Engineer: The surface this nanobody covers on SicP, a chaperone from Enterobacterales, spans helices, a strand and nearby loops, mixing hydrophobic and acidic side chains. Numbering runs sequentially along each chain, without an antibody scheme.

The target is: MSQYIKQQILFLSKQLGIDVFLDDKQQAILLIDGVHPISIRLVDGVWQFHAMICYASDVMDSNGIYKKILSVNISEQEYGGGGLCLDESANAILYILNPTCNDHAEDLYNKLNGFVNRVDAIREMVL

The starting binder is: EVQLLESGGGEVQPGGSLRLSCAASGFPSLSLYMHWYRQAPGKQREWVSTIYRSGRAYYASSVKGRFTISRDNAKNTLYLQMSSLRAEDTAVYYCAKTKVTFLGEPPITYWGQGTLVTVKP

Structure prediction before any mutation:
């Protein structure tokens, strides 16, 4: 694990007041504000964020929500670079972002902060 | 140490207004939102309002249009502006904040001591 990744995890841990560590799948699954399950994951030395938006089984109007997802994904490609996805193995609609983190210690935290704000906005647009 | 200190409660006539404050200290900056809850005598504590750090706000239907939540990030202070107060708004008001945890752990919520709001009959 690179030195700047270790520093980013340490900075995040300090900001959160918990000892963040990656599990055997190179991820940490956090519960933000008691309601937002957010995964941070290291994929080939690069950060990836996942958020669960809803279970697919909880969707009453499948055609309506999938149209909203496709529409949101156009603007996401232009501005945030994240995407809404169906994960059939988890039966869930996820929002996934590969943040472009620099090598500064605070950047993981800064990008995660922006991601959580975006997840909240997406839930309101889609649900 | 995490601390939440509410103030601004008191007695008010129906239709009156009050502004509650909550001074917060010792919280990590990532913690995105803060809440107001209230508990009337003999009732369960109920959610009133939530505000995100961005200023986006949500309200219980019973207070929407009458209460306004706001925050001052520089002072680390949460506010609740209450207008058009009714007897049913009589309660102890609490500010609250939930810690970031790992998924699967019980959520840990920090509560203030509360401030009493009494709306006279």
């Amino acid at each position: 694990m690179s030195q700047y990744i270790k520093q980013q995890i340490l900075f995040l841990s300090k900001q959160l007041g918990i000892d963040v560590f990656l599990d055997d799948k190179q991820q940490a699954i956090l519960l933000i504000d008691g309601v937002h399950p957010i995964s941070i994951r290291l994929v080939d030395g690069v950060w990836q964020f996942h958020a669960m938006i809803c279970y697919a089984s909880d969707v009453m109007d499948s055609n309506g929500i999938y149209k909203k997802i496709l529409s949101v994904n156009i603007s996401e490609q232009e501005y945030g670079g994240g995407g809404l996805c169906l994960d059939e193995s988890a039966n869930a609609i996820l929002y996934i972002l590969n943040p472009t983190c620099n090598d500064h210690a605070e950047d993981l935290y800064n990008k995660l902060n922006g991601f959580v704000n975006r997840v909240d906005a997406i839930r309101e647009m889609v649900l | 140490e995490v601390q939440l200190l509410e103030s601004g409660g008191g007695e008010v006539q129906p239709g009156g207004s009050l502004r509650l404050s909550c001074a917060a200290s010792g919280f990590p900056s990532l913690s995105l939102y803060m809440h107001w809850y209230r508990q009337a005598p003999g009732k369960q504590r109920e959610w009133v309002s939530t505000i995100y750090r961005s200023g986006r706000a949500y309200y219980a239907s019973s207070v929407k249009g009458r209460f306004t939540i706001s925050r001052d990030n520089a002072k680390n202070t949460l506010y609740l502006q209450m207008s058009s107060l009714r007897a049913e708004d009589t309660a102890v008001y609490y500010c609250a904040k939930t810690k970031v945890t790992f998924l699967g752990e019980p959520p840990i919520t920090y509560w203030g001591q509360g401030t009493l709001v009494t709306v006279k009959p």

Analyst: Every structure here, and the direction of every change in binding, is a computational prediction that no measurement has confirmed.

Engineer: What do L30Y and L32N do in CDR1?

Analyst: Their predicted effect is negative. In the starting design, binder Leu30 nestles among target Leu16, Ile32, Tyr109, Leu112 and Asn113, while binder Leu32 rests on target Val116. The mutant cannot be placed reliably, so a disrupted hydrophobic fit is only a guess.

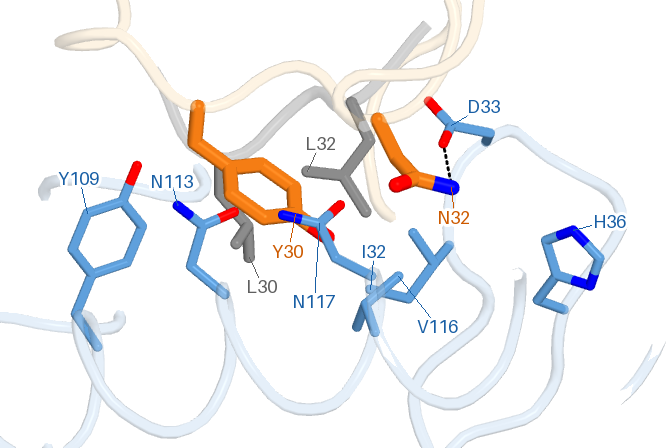
L30Y and L32N near target Ile32, Tyr109 and Val116, with old side chains gray, new ones orange and target residues blue. In every panel, a dashed line is a polar contact in that particular model; the text goes by what most predictions agree on, which may be fewer bonds.

Engineer: And S31H in CDR1 with T101F in CDR3?

Analyst: The predicted effect is negative, leaving the start as the running best. Binder Ser31 only grazes target Asp33, and binder Thr101 pairs backbone to backbone with target Leu31. The mutant's position is uncertain, so contacts cannot explain the loss.

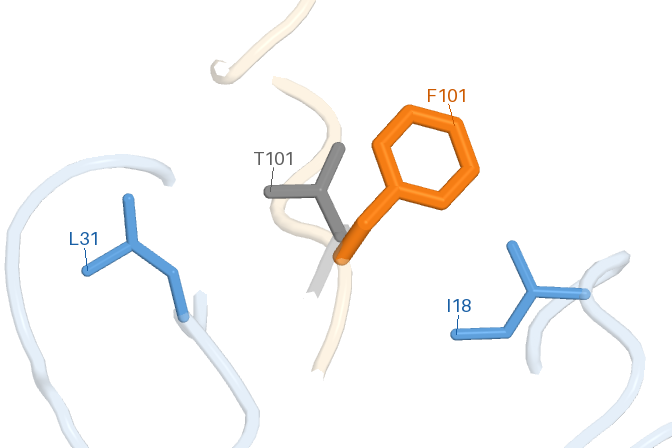
T101F, laid onto the earlier design's pose, beside target Ile18 and Leu31.

Engineer: What about L30I with F102N?

Analyst: This pair has a positive predicted effect and becomes the running best. Binder Ile30 stays in the hydrophobic patch, reaching target Val116 and shifting its backbone hydrogen bond from target Tyr109 to Asn113. In CDR3, Asn102 trades phenylalanine's broad packing on the target loop from Ile18 to Phe21 for a hydrogen bond to that loop's Asp19 backbone. Either swap could be responsible.

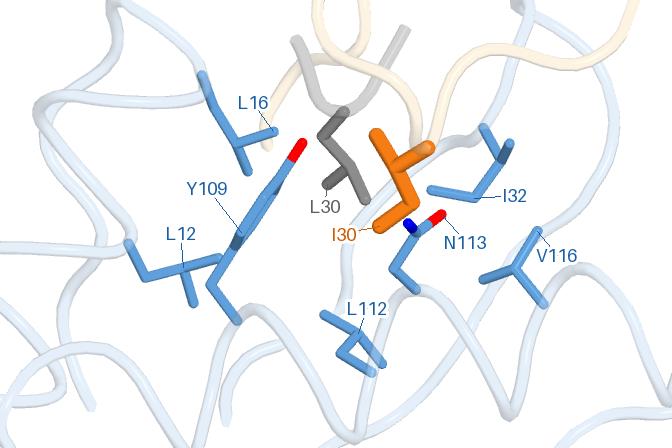
L30I among target Leu16, Ile32, Leu112, Asn113 and Val116.

Engineer: How do P28S and T98V fare?

Analyst: Their predicted effect is positive, and both carry forward. Binder Pro28 leans on target Leu16, whereas serine only brushes that area. Binder Val98 lies against target Asp33 and Gly34, as threonine does. The contacts offer no clear explanation, though removing proline may let CDR1 settle differently, since binder Ile30 gains contact with target Leu16.

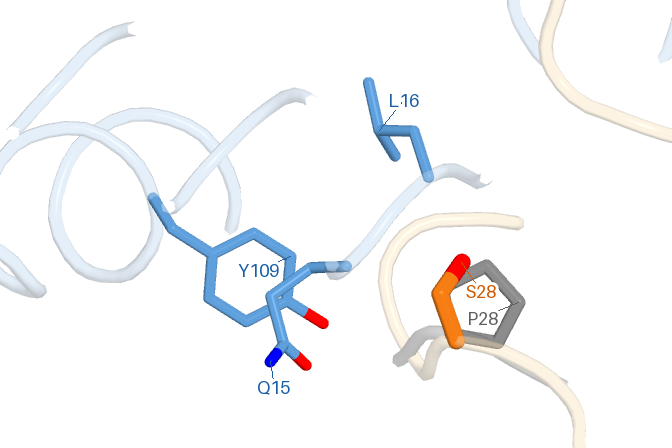
P28S beside target Gln15, Leu16 and Tyr109.

Engineer: What happens with I30L and N102L?

Analyst: The predicted effect is neutral, so the running best stands. Binder Leu30 fills much the same site as isoleucine, adding target Ile32. Binder Leu102 gives up the hydrogen bond to target Asp19 and touches target Phe21 instead. These exchanges may each matter little, or may cancel.

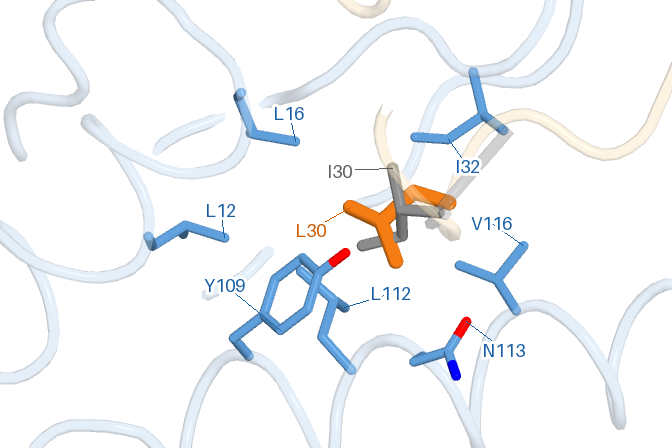
I30L among target Leu16, Ile32, Tyr109 and Leu112.

Engineer: And S29N together with Y52R in CDR2?

Analyst: Here the predicted effect is positive, giving a new running best. Binder Tyr52 hardly reaches target Asp120, but arginine forms salt bridges with target Asp120 and Glu124. Binder Asn29 keeps the backbone hydrogen bond to target Tyr109 while losing serine's side-chain one. Matching the helix's negative charge is the likely benefit, although the swaps are not separated.

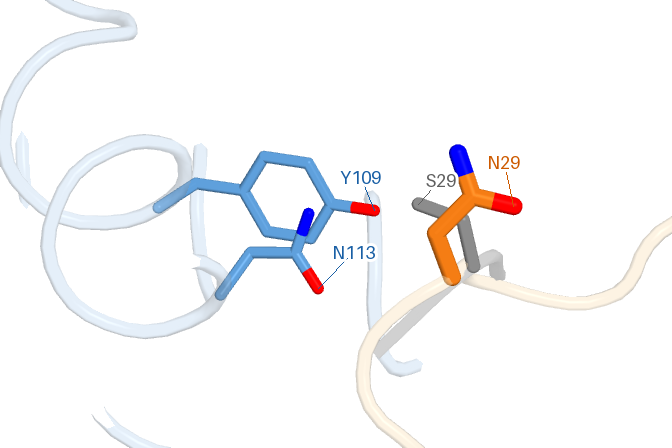
S29N beside target Tyr109 and Asn113.

Engineer: What comes of I30T and Y33P?

Analyst: A strongly negative predicted effect. Binder Thr30, smaller and more polar than isoleucine, makes no lasting contact with the hydrophobic patch. Binder Pro33 loses tyrosine's contacts with target His36 and the backbone hydrogen bond to target Asp33, as might be expected without an amide hydrogen. Neighboring binder Leu32 also lets go of target Asp33 and Val116, suggesting a wider disturbance of CDR1.

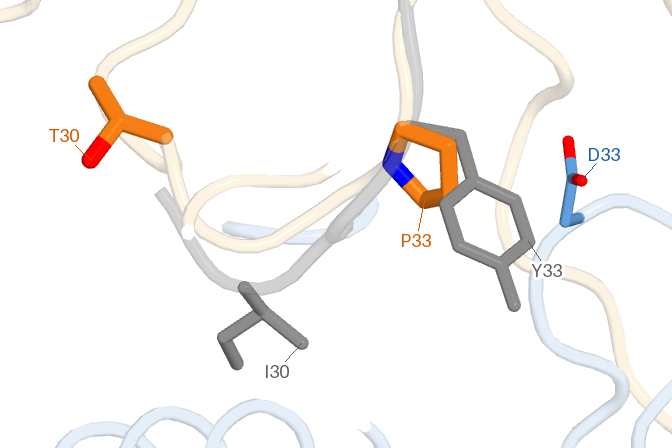
I30T and Y33P near target Asp33, with the old binder laid onto the new pose.

Engineer: How about Y33T with V100H?

Analyst: The predicted effect is strongly negative. Binder Thr33 retains the backbone bond to target Asp33 but no longer reaches target His36. Binder His100 keeps valine's contacts with target Leu16 and Ile32 and adds a hydrogen bond to the target Asp33 backbone. Losing the tyrosine ring, or setting a polar ring against hydrophobic residues, may outweigh both that bond and a new salt bridge from binder Lys97 to target Asp33.

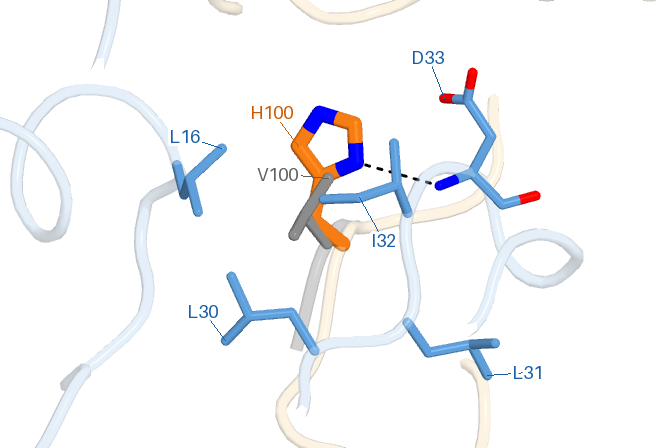
V100H beside target Leu16, Ile32 and Asp33.

Engineer: What do V100Y and T101Y do?

Analyst: Their predicted effect is large and negative. In the running best, binder Val100 sits against target Leu16 and Ile32, and binder Thr101 pairs with the target strand. Adjacent tyrosines might crowd that arrangement, but there is no trustworthy model of this mutant's interface to show it.

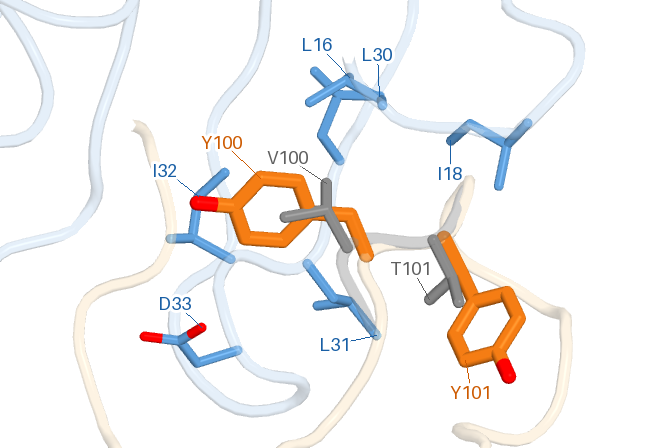
V100Y and T101Y near target Leu16, Ile18, Leu31 and Ile32.

Engineer: And R52N with V100F?

Analyst: That mutant's predicted effect is also strongly negative. Binder Asn52 replaces the salt bridges to target Asp120 and Glu124 with hydrogen bonds. Binder Phe100 extends beyond valine's site to target Leu30, Leu31 and Ile38. Wider contact need not mean a better fit: the ring may strain the interface, the lost charge may be costly, or both.

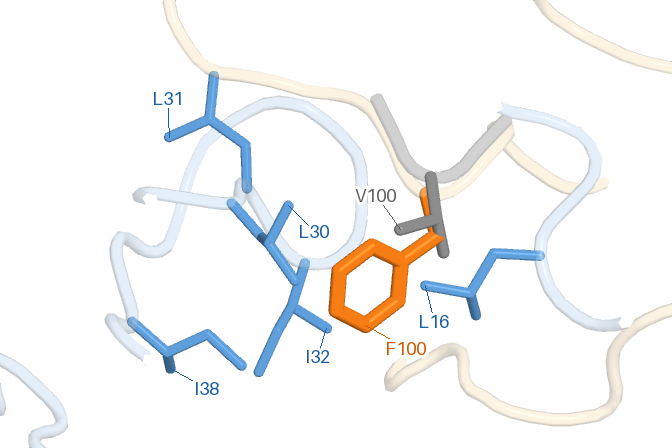
V100F among target Leu16, Leu30, Leu31, Ile32 and Ile38.

Engineer: What about R52Y and S54D, both in CDR2?

Analyst: Together they have a negative predicted effect. Restoring binder Tyr52 removes arginine's salt bridges, and binder Asp54 puts a negative charge close to target Asp120, where repulsion is likely. Binder Arg56 picks up a salt bridge to that aspartate, apparently without making up the difference.

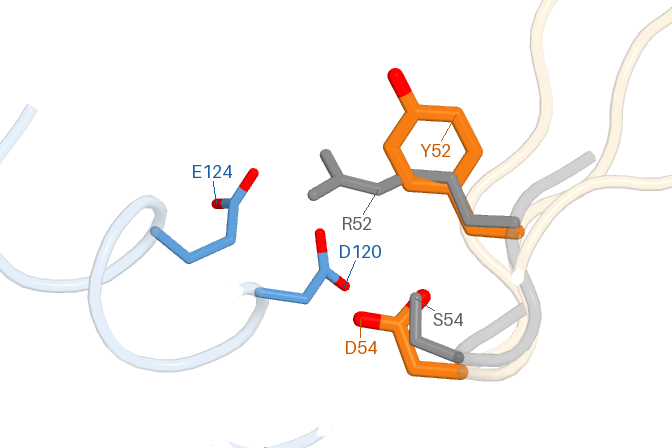
R52Y and S54D beside target Asp120 and Glu124.

Engineer: How does the mutant with N29G and Y33D compare?

Analyst: The predicted effect is negative. Both positions keep their backbone hydrogen bonds, but the binder's new aspartate sits near the like-charged target Asp33 and lacks tyrosine's hold on target His36. Binder Arg52 also loses target Glu124. Repulsion is a plausible cause, and glycine may loosen the loop too.

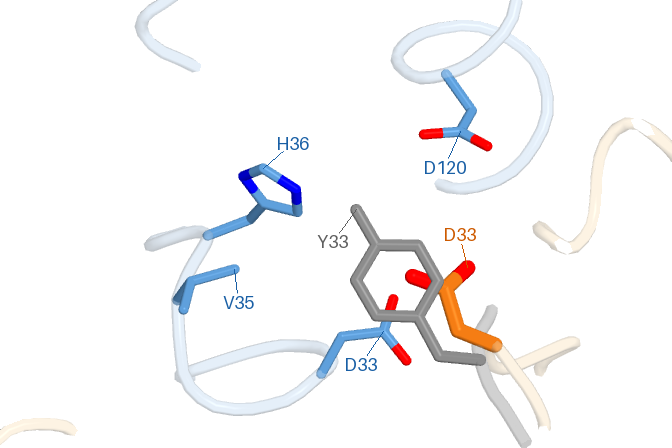
Y33D near target Asp33, Val35 and His36.

Engineer: And N29E with S31R?

Analyst: These swaps give a negative predicted effect. Binder Glu29 loses the backbone hydrogen bond to target Tyr109, while binder Arg31 merely skims target Asp33 and forms no salt bridge. The added charges seem to find no partners to repay the lost bond.

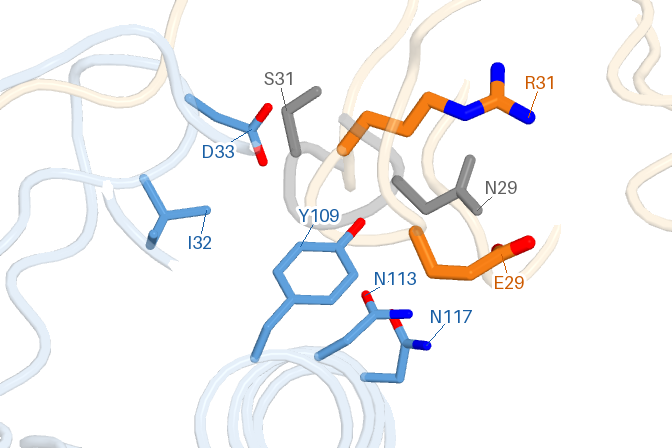
N29E and S31R near target Asp33, Tyr109 and Asn113.

Engineer: What follows from L32H and R53N?

Analyst: A negative predicted effect. Binder His32 stays on target Val116 and adds a hydrogen bond to target Asn117, though it leaves target Asp120. Binder Arg53 hydrogen-bonds to target Asn113 and lies along target Asn117, whereas the shorter asparagine holds on to nothing consistently. That lost reach may account for the decline.

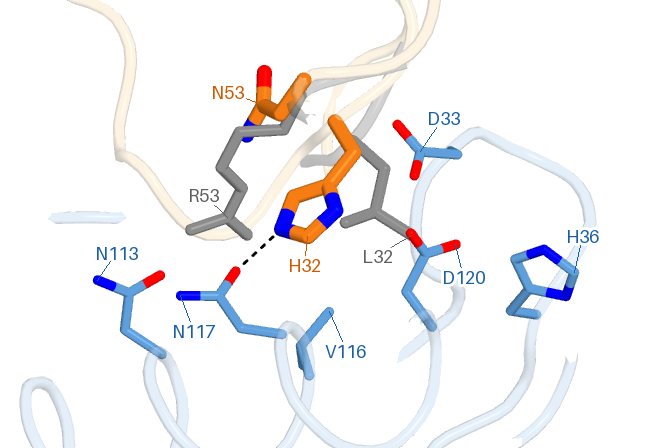
L32H and R53N near target Asn113, Val116, Asn117 and Asp120.

Engineer: How do S28F and I30Y fare?

Analyst: Their predicted effect comes out negative. Binder Phe28 adds a backbone hydrogen bond to target Tyr109. Binder Tyr30 bonds to the same residue's backbone and spreads to target Leu12 and Ile32. However, binder Arg53 loses its hydrogen bond to target Asn113, so the larger rings may fit at their neighbors' expense.

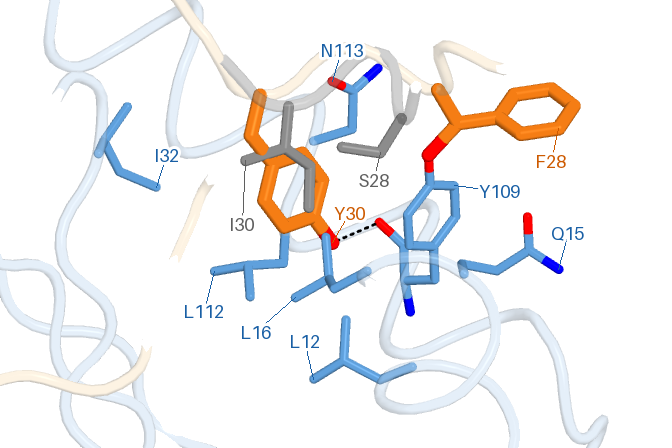
S28F and I30Y among target Leu12, Leu16, Ile32 and Tyr109.

Engineer: What about T101S with N102Y?

Analyst: The predicted effect is negative. Binder Ser101 preserves the backbone pairing with target Leu31. Binder Tyr102 lies against target Ile18 and Leu30 and hydrogen-bonds to the target backbone at Asp19 and Phe21. Elsewhere some packing is gained, but binder Tyr33 and Arg53 lose their hydrogen bonds to target His36 and Asn113, respectively. The local gain may come with an unfavorable shift across the interface.

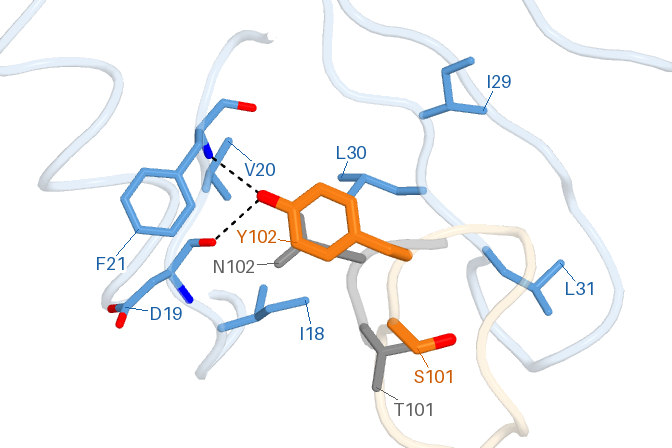
T101S and N102Y beside target Ile18, Asp19, Phe21 and Leu31.

Engineer: Which design is best overall?

Analyst: The one carrying P28S, S29N, L30I, Y52R, T98V and F102N. Relative to the start, the predicted effect is strongly positive, and the interface is modelled with confidence.

Its sequence is: EVQLLESGGGEVQPGGSLRLSCAASGFSNISLYMHWYRQAPGKQREWVSTIRRSGRAYYASSVKGRFTISRDNAKNTLYLQMSSLRAEDTAVYYCAKVKVTNLGEPPITYWGQGTLVTVKP

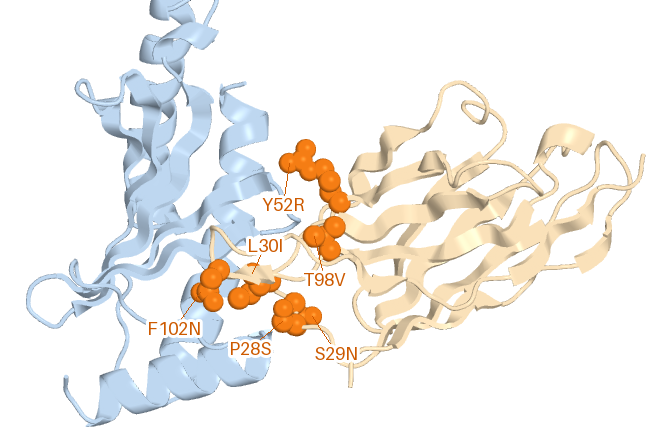
The whole final complex, with the target pale blue, the binder pale orange and side chains that differ from the start as orange spheres.

Engineer: What does this target want from a binder?

Analyst: With swaps made in pairs, individual preferences are inferences. The predictions favor aliphatic side chains on the hydrophobic patch around target Leu16, Ile32, Leu112 and Val116: isoleucine or leucine at binder position 30, leucine at 32 and valine at 100. They favor binder Tyr33 against target Asp33 and His36, binder Arg52 facing target Asp120 and Glu124, and binder Arg53 reaching target Asn113. Backbone hydrogen bonds tie binder positions 29, 32 and 33 to target Tyr109 and Asp33, and positions 101 and 103 to the target strand, while a small polar asparagine suffices at 102.

They disfavor mutants with rings at binder positions 100 or 101, tyrosine or threonine at 30, or acidic side chains near target Asp33 and Asp120. Matching shape and charge appears to count for more than simply adding contacts.